Mutations in a minibinder against a DUF86 domain-containing protein

The target is a DUF86 domain-containing protein with this sequence: MTRDAAVLLDDILESIEKIEEYARGANERDFKSDGLMQDAILRRLELIGEAVKSIPEKTRSENPRVPWREIAGLRDVLIHAYFGVEPERVWKVVKRDLPALKREATRLRDSLKKR

The starting binder has this sequence: SEAEIAAAEQLLNGHLSQYGLILVNYYFGLAFGTGTPAEIAQLAREAVEMRRMIREARRELRRLRQ

Predicted structure:
């Protein structure tokens, strides 16, 4: 039961770690001027949103501080916005919010593995 | 014309995506405590303005499709 959610959280963490790798050594100016980096990061954010959609409601209701709905909506927001997206808003998610999400996902995944 | 309609659709889609990201910044900032009160207030104002722009873009698209 809990192993399916743990696998999905591992997938989320892998995508966060890839985003961190893609952004390593970069600042906002670098991100804004690098279309390949933008595409790679946007793709990983979409994957995170898809994985969250599959996390069981029980797991989500036990962790209400995580903005599950908004994370799940990332794919829908990003899929139609490729050329209209302000890169600085994506960068805020990467630099400010992903670290918090990584902490919560790690805690939850580790908690599920103890069960 | 079809070209005018396509351009208006692209503008509307861009606004909708920008609105979605503004909401992501807003709700993530609230949920994770990563936004200052001033930043959260500014995001709320930007969301209101983007909704206005979406309404205008939809109105123009309807006009072009007549």
């Amino acid at each position: 039961m809990t192993r399916d959610a743990a696998v999905l959280l591992d997938d989320i963490l892998e995508s966060i770690e890839k985003i961190e790798e893609y952004a390593r050594g970069a600042n906002e100016r670098d991100f804004k001027s690098d279309g390949l980096m933008q595409d790679a990061i946007l793709r990983r954010l979409e994957l995170i949103g898809e994985a969250v959609k599959s996390i069981p409601e029980k797991t989500r209701s036990e962790n209400p501080r995580v903005p599950w709905r908004e994370i799940a909506g990332l794919r829908d927001v990003l899929i139609h916005a490729y050329f209209g997206v302000e890169p600085e808003r994506v960068w805020k998610v990467v630099k400010r919010d992903l670290p918090a999400l990584k902490r919560e996902a790690t805690r939850l995944r580790d908690s599920l593995k103890k069960r | 014309s079809e070209a005018e309609i396509a351009a208006a659709e692209q503008l509307l889609n861009g606004h909708l995506s920008q609105y979605g990201l503004i909401l992501v910044n807003y709700y993530f900032g609230l949920a994770f405590g990563t936004g200052t009160p001033a930043e959260i207030a500014q995001l709320a104002r930007e969301a209101v303005e983007m909704r206005r722009m979406i309404r205008e873009a939809r109105r123009e698209l309807r006009r072009l499709r007549q």

Every structure and effect described here comes from computational prediction, not from measurement.

The first trial makes F28R in the starting binder, which serves as the parent until a better variant replaces it. Binder F28, on the first helix, rests against target P67, E70, I71, V93 and D97. The variant comes out far behind in the prediction and is dropped. The model cannot place it on the target with confidence, plausibly because a charged, flexible arginine is a poor substitute for a ring on this partly nonpolar surface.

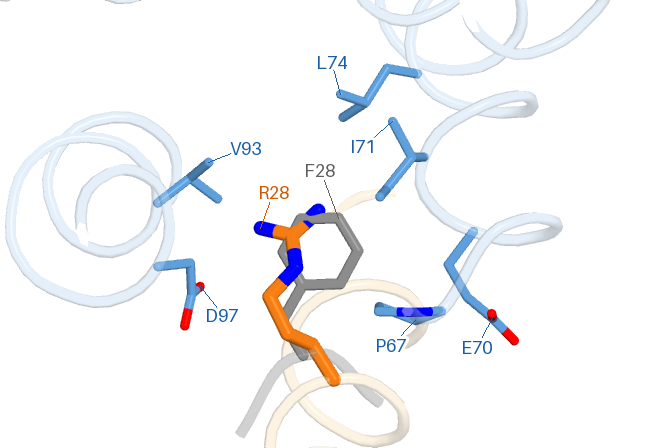
F28R, overlaid on the parent's pose near target P67, I71 and V93, with the old side chain gray, the new one orange and target residues blue. Only one of the repeated predictions is pictured each time, with dashes for its possible hydrogen bonds; some don't hold up in repeat predictions, and the text doesn't count them.

Next comes N25R, about a turn earlier on that helix, where asparagine hydrogen-bonds to the backbone of target R89. The mutation is computed to be strongly favorable, and the variant becomes the parent. Binder R25 lies along target K92, V93 and R96 and forms a salt bridge with D97. Its longer reach and the pairing with D97 probably outweigh the cost of sitting near the positive R96.

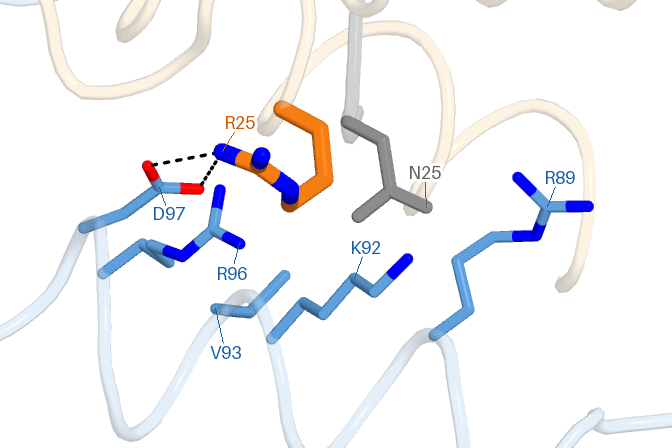
N25R among target R89, K92, V93, R96 and D97.

The third trial, I22Q, replaces an isoleucine that leans on target R89. By the model, this variant is much less likely to bind, so I22 stays. The glutamine hydrogen-bonds to R89, but binder R25 loses its salt bridge with target D97 and now sits near the like charge of R89. One new hydrogen bond seems a poor trade for nonpolar packing and a neighboring charge pair.

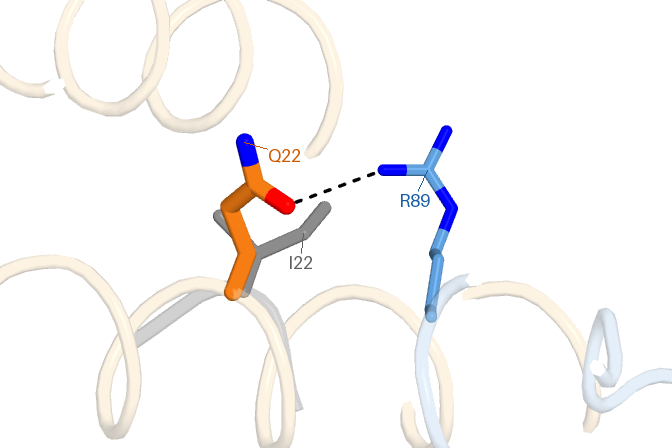
I22Q beside target R89.

In N13Q+F32S, both ends of the interface change. Binder N13 only grazes target H80 and A81, while F32, in the current parent, contacts target R65, V66, A100 and E104. The pair comes out behind in the prediction and is not kept. Q13 rests on H80, and S32 trades the ring's packing for a hydrogen bond to the R65 backbone, while binder A31 loses its own bond to R65. Losing the ring is a plausible cause, though the two mutations cannot be separated here.

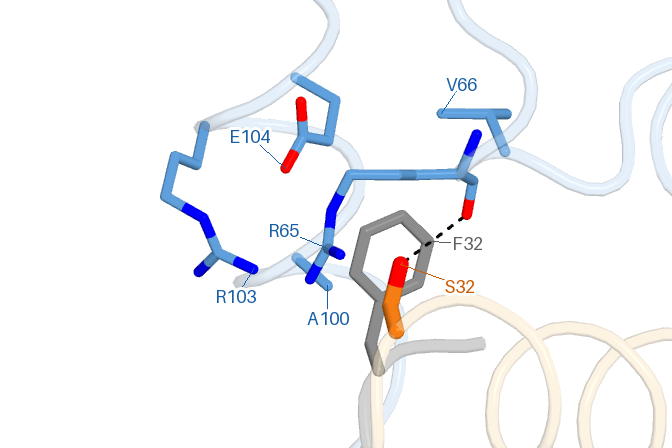
F32S with target R65, V66, A100 and E104.

The fifth trial combines Q18W+F28Y. Binder Q18 touches target V85 and hydrogen-bonds to both the backbone and side chain of E86. Binder F28 now sits among target P67, I71, D97, A100 and L101. Together the mutations are computed to be strongly unfavorable, and the parent stands. No reliable bound arrangement emerges, so there are no new contacts to read. Tryptophan may disrupt the hydrogen bonds, the tyrosine hydroxyl may fit badly in a largely nonpolar pocket, or both.

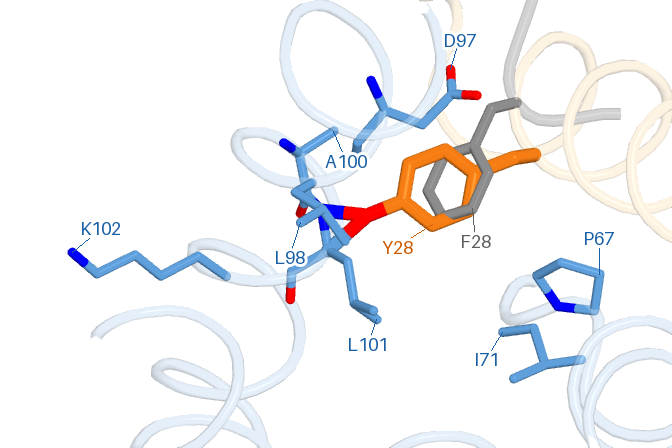
F28Y with target P67, I71, D97, A100 and L101.

Q10W+R25H alters a glutamine that touches target F83 and the arginine that pairs with target D97. The prediction is about level with the parent, which is retained. W10 still meets F83, and H25 lies against target K92 and R96 while hydrogen-bonding to D97. This suggests that a polar contact with D97 can serve without a full salt bridge, although opposing effects of the two mutations could also cancel.

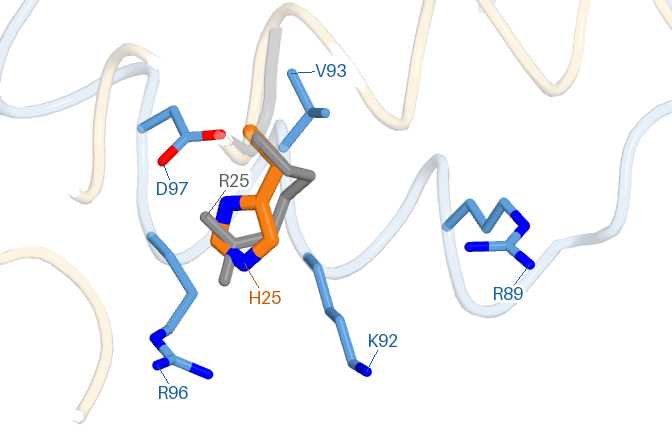
R25H near target K92, R96 and D97.

G14Q adds a side chain where the binder's glycine makes only faint contact with target G84. The model finds binding about as likely as before, and G14 remains. Glutamine does settle against G84, but this extra contact apparently adds little.

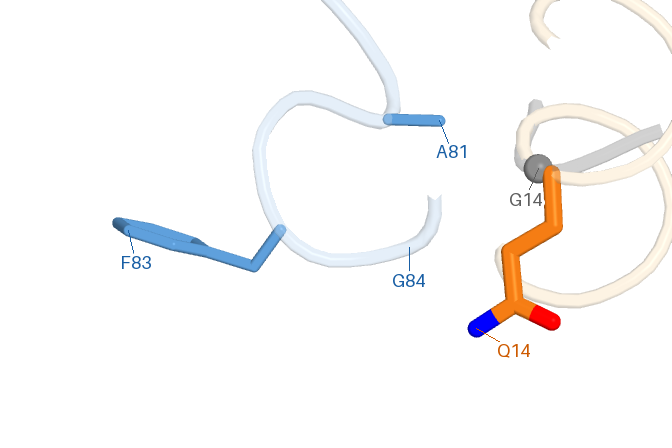
G14Q near target A81, F83 and G84.

The eighth trial is A31N, near the end of the first helix. The alanine touches target R65 and hydrogen-bonds to it through the binder's backbone. The mutation is computed to be roughly neutral and is left out. Asparagine keeps those contacts and adds a hydrogen bond to the R65 backbone. A polar group must give up bonds to water to make such a bond, which may explain the lack of net gain.

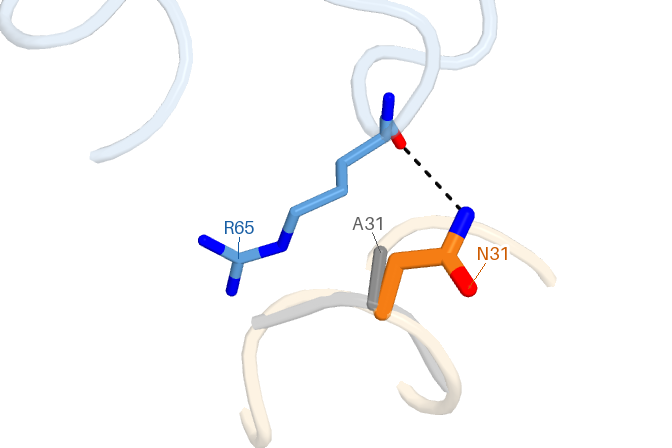
A31N beside target R65.

I22Y returns to the isoleucine lying against target R89. The variant falls far behind in the prediction, and the parent is unchanged. Tyrosine also lies against R89, so the contacts do not explain the drop. Taken with I22Q, it suggests that this position prefers a compact aliphatic side chain to either a polar amide or a large ring.

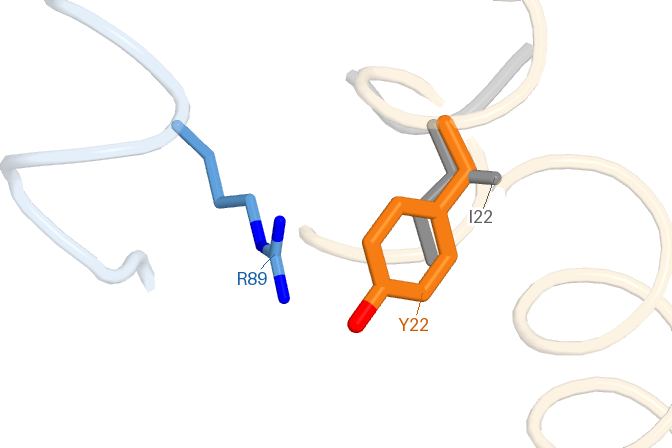
I22Y beside target R89.

The tenth trial makes L16M+F32Y. Binder L16 touches target V77, and F32 covers target R65, V66, A100 and E104. The pair comes out about even in the prediction and is not carried forward. Both new side chains keep the same partners, so these sites appear to accept similar chemistry, including a hydroxyl on the ring at position 32.

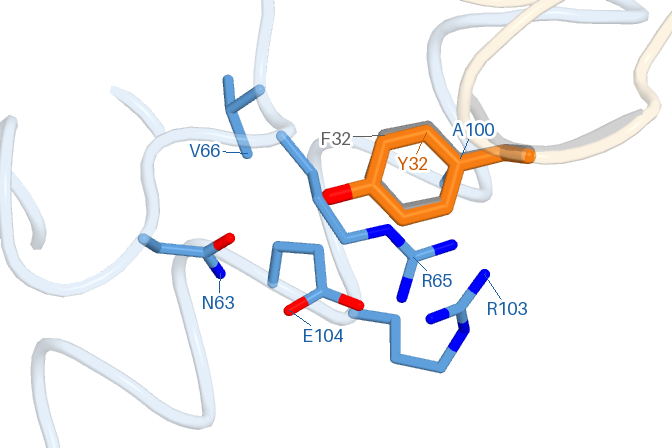
F32Y with target R65, V66, A100 and E104.

N13H+S17A changes the asparagine that brushes target H80 and A81, along with a serine that touches target V77 and hydrogen-bonds to its backbone. By the model, this variant is more likely to bind, and it becomes the parent. H13 makes fuller contact with H80 and A81, while A17 stays against V77 without the hydrogen bond. The histidine ring may improve packing, and alanine suits both a helix and a nonpolar neighbor, but this trial cannot divide the credit.

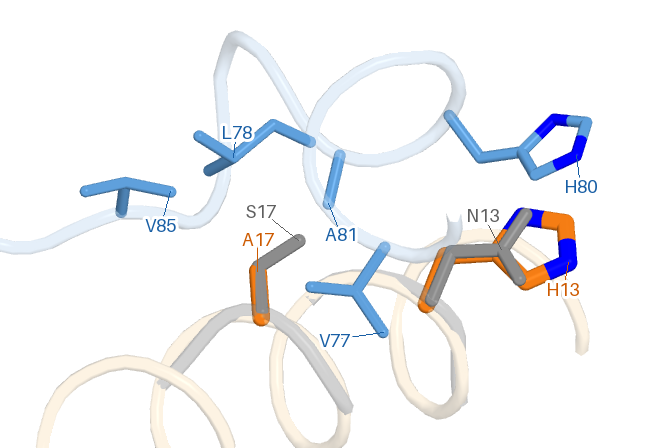
N13H+S17A with target V77, H80 and A81.

Q18N then shortens the binder side chain that touches target V85 and hydrogen-bonds to E86. The mutation is computed to be favorable and joins the parent. N18 bonds to the backbones of target G84 and E86 and rests against E86 and R89, while binder L21 gains contact with target V90. Being one carbon shorter seems to position the amide better against the backbone around this target loop, even without the bond to the E86 side chain.

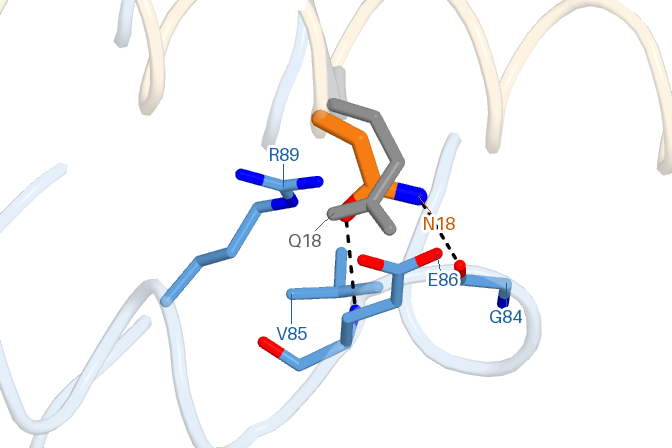
Q18N with target G84, V85, E86 and R89.

The thirteenth trial, N18R+R25E, replaces the asparagine bonded to that backbone and the arginine paired with target D97. The variant is much less likely to bind, by the model, and is discarded. R18 forms a salt bridge with target E86 and keeps the G84 backbone bond, but loses the one to the E86 backbone. E25 pairs with target R89 and K92 instead of D97. The new salt bridges apparently cannot replace the lost contacts, though either mutation could account for most of the loss.

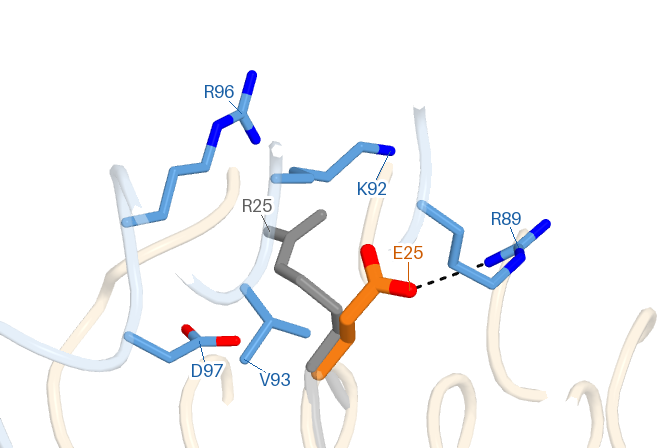
R25E among target R89, K92, V93, R96 and D97.

H13Q swaps out the histidine resting on target H80 and A81. Little changes in the prediction, so the parent keeps H13. Glutamine retains the H80 contact but not the one with A81, and binder L16 loses touch with target V77. A ring therefore seems unnecessary at position 13. This also points toward F32S as the trouble in N13Q+F32S, although that trial has a different parent.

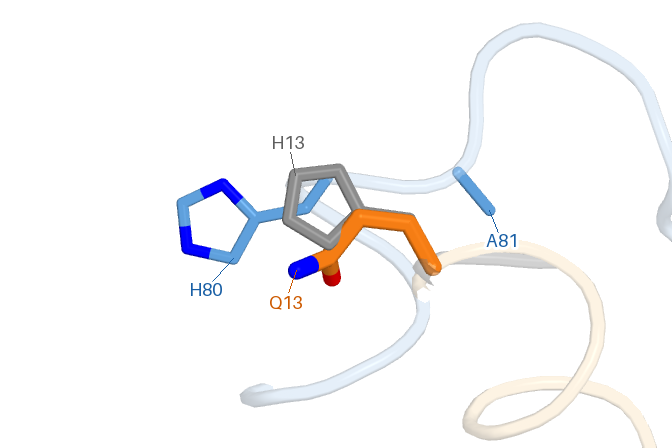
H13Q beside target H80 and A81.

L21P puts proline within the first helix, where leucine contacts target L74, R89 and V90. The variant comes out behind in the prediction, and L21 stays. Proline still touches L74 and R89 but no longer reaches V90, and binder A17 shifts from target V77 to V85. Proline lacks the backbone NH that a helix uses for hydrogen bonding, so local distortion probably adds to the lost packing.

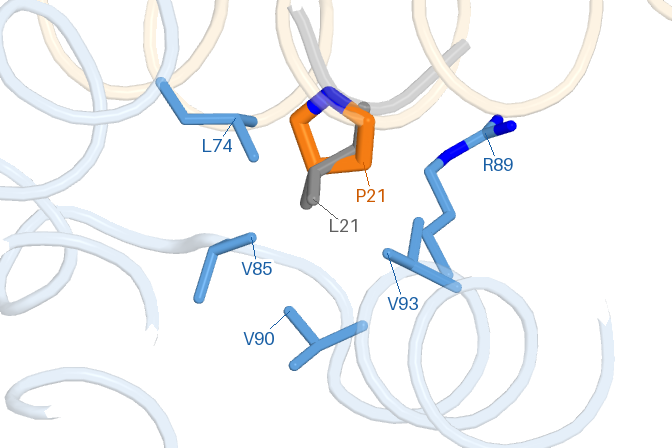
L21P with target L74, V85, R89 and V90.

N18D places an acid where the binder's amide bonds to the backbones of target G84 and E86. The mutation is computed to be unfavorable and is not adopted. D18 keeps the E86 backbone bond and gains a salt bridge with target R89, but loses the G84 bond and brings a negative charge near E86. Aspartate's side chain cannot donate a hydrogen bond as asparagine's does, which, together with the repulsion, is the likely reason.

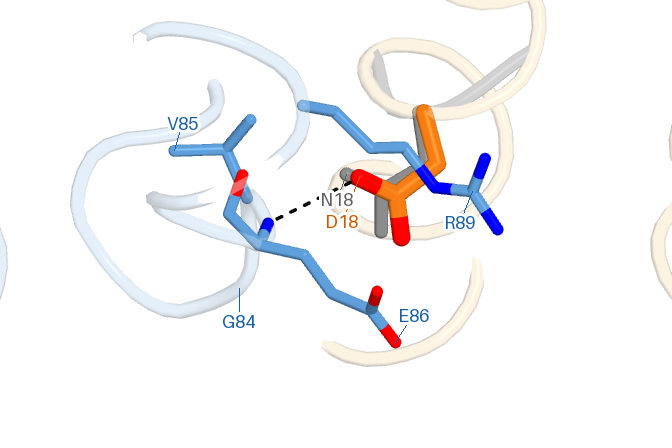
N18D with target G84, V85, E86 and R89.

The best design overall carries N13H+S17A+Q18N+N25R and comes out far ahead of the start in the prediction, with a confidently modelled interface. Its sequence is: SEAEIAAAEQLLHGHLANYGLILVRYYFGLAFGTGTPAEIAQLAREAVEMRRMIREARRELRRLRQ

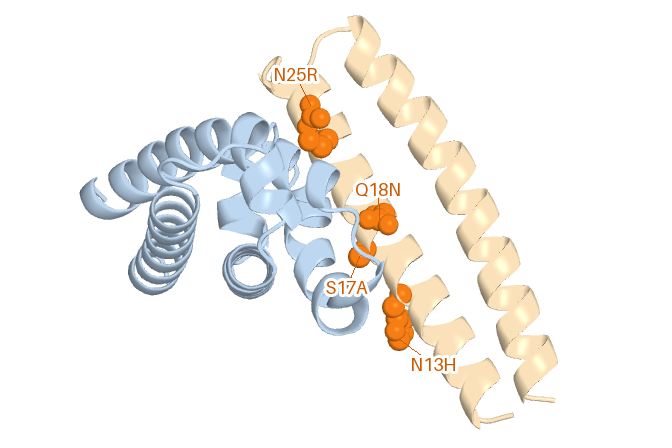
The whole final complex, with the target pale blue, the binder pale orange and side chains that differ from the start as orange spheres.

Against this target, the predictions favor a helix with a nonpolar face and well-placed polar contacts. Binder L21 lies against target L74 and V90, I22 against target R89, and F28 among target P67, I71, A100 and L101. They favor keeping leucine, isoleucine and phenylalanine at these sites, and probably an aromatic ring at binder position 32. Position 25 does best with a side chain that reaches target D97, namely arginine or perhaps histidine, and position 18 with a short, neutral amide that bonds to the target backbone at G84 and E86. Alanine at 17 is favored in company with histidine or glutamine at 13, while binder positions 10, 14, 16 and 31 appear tolerant of the substitutions tried.

The predictions disfavor arginine at 28, glutamine or tyrosine at 22, proline at 21 and aspartate at 18. Bulky residues at 18, glutamate at 25, tyrosine at 28 and serine at 32 are also suspect, though each is seen only alongside another mutation. An added hydrogen bond or salt bridge is not enough by itself, and the model tends to reward one only when the surrounding packing and polar contacts are largely preserved.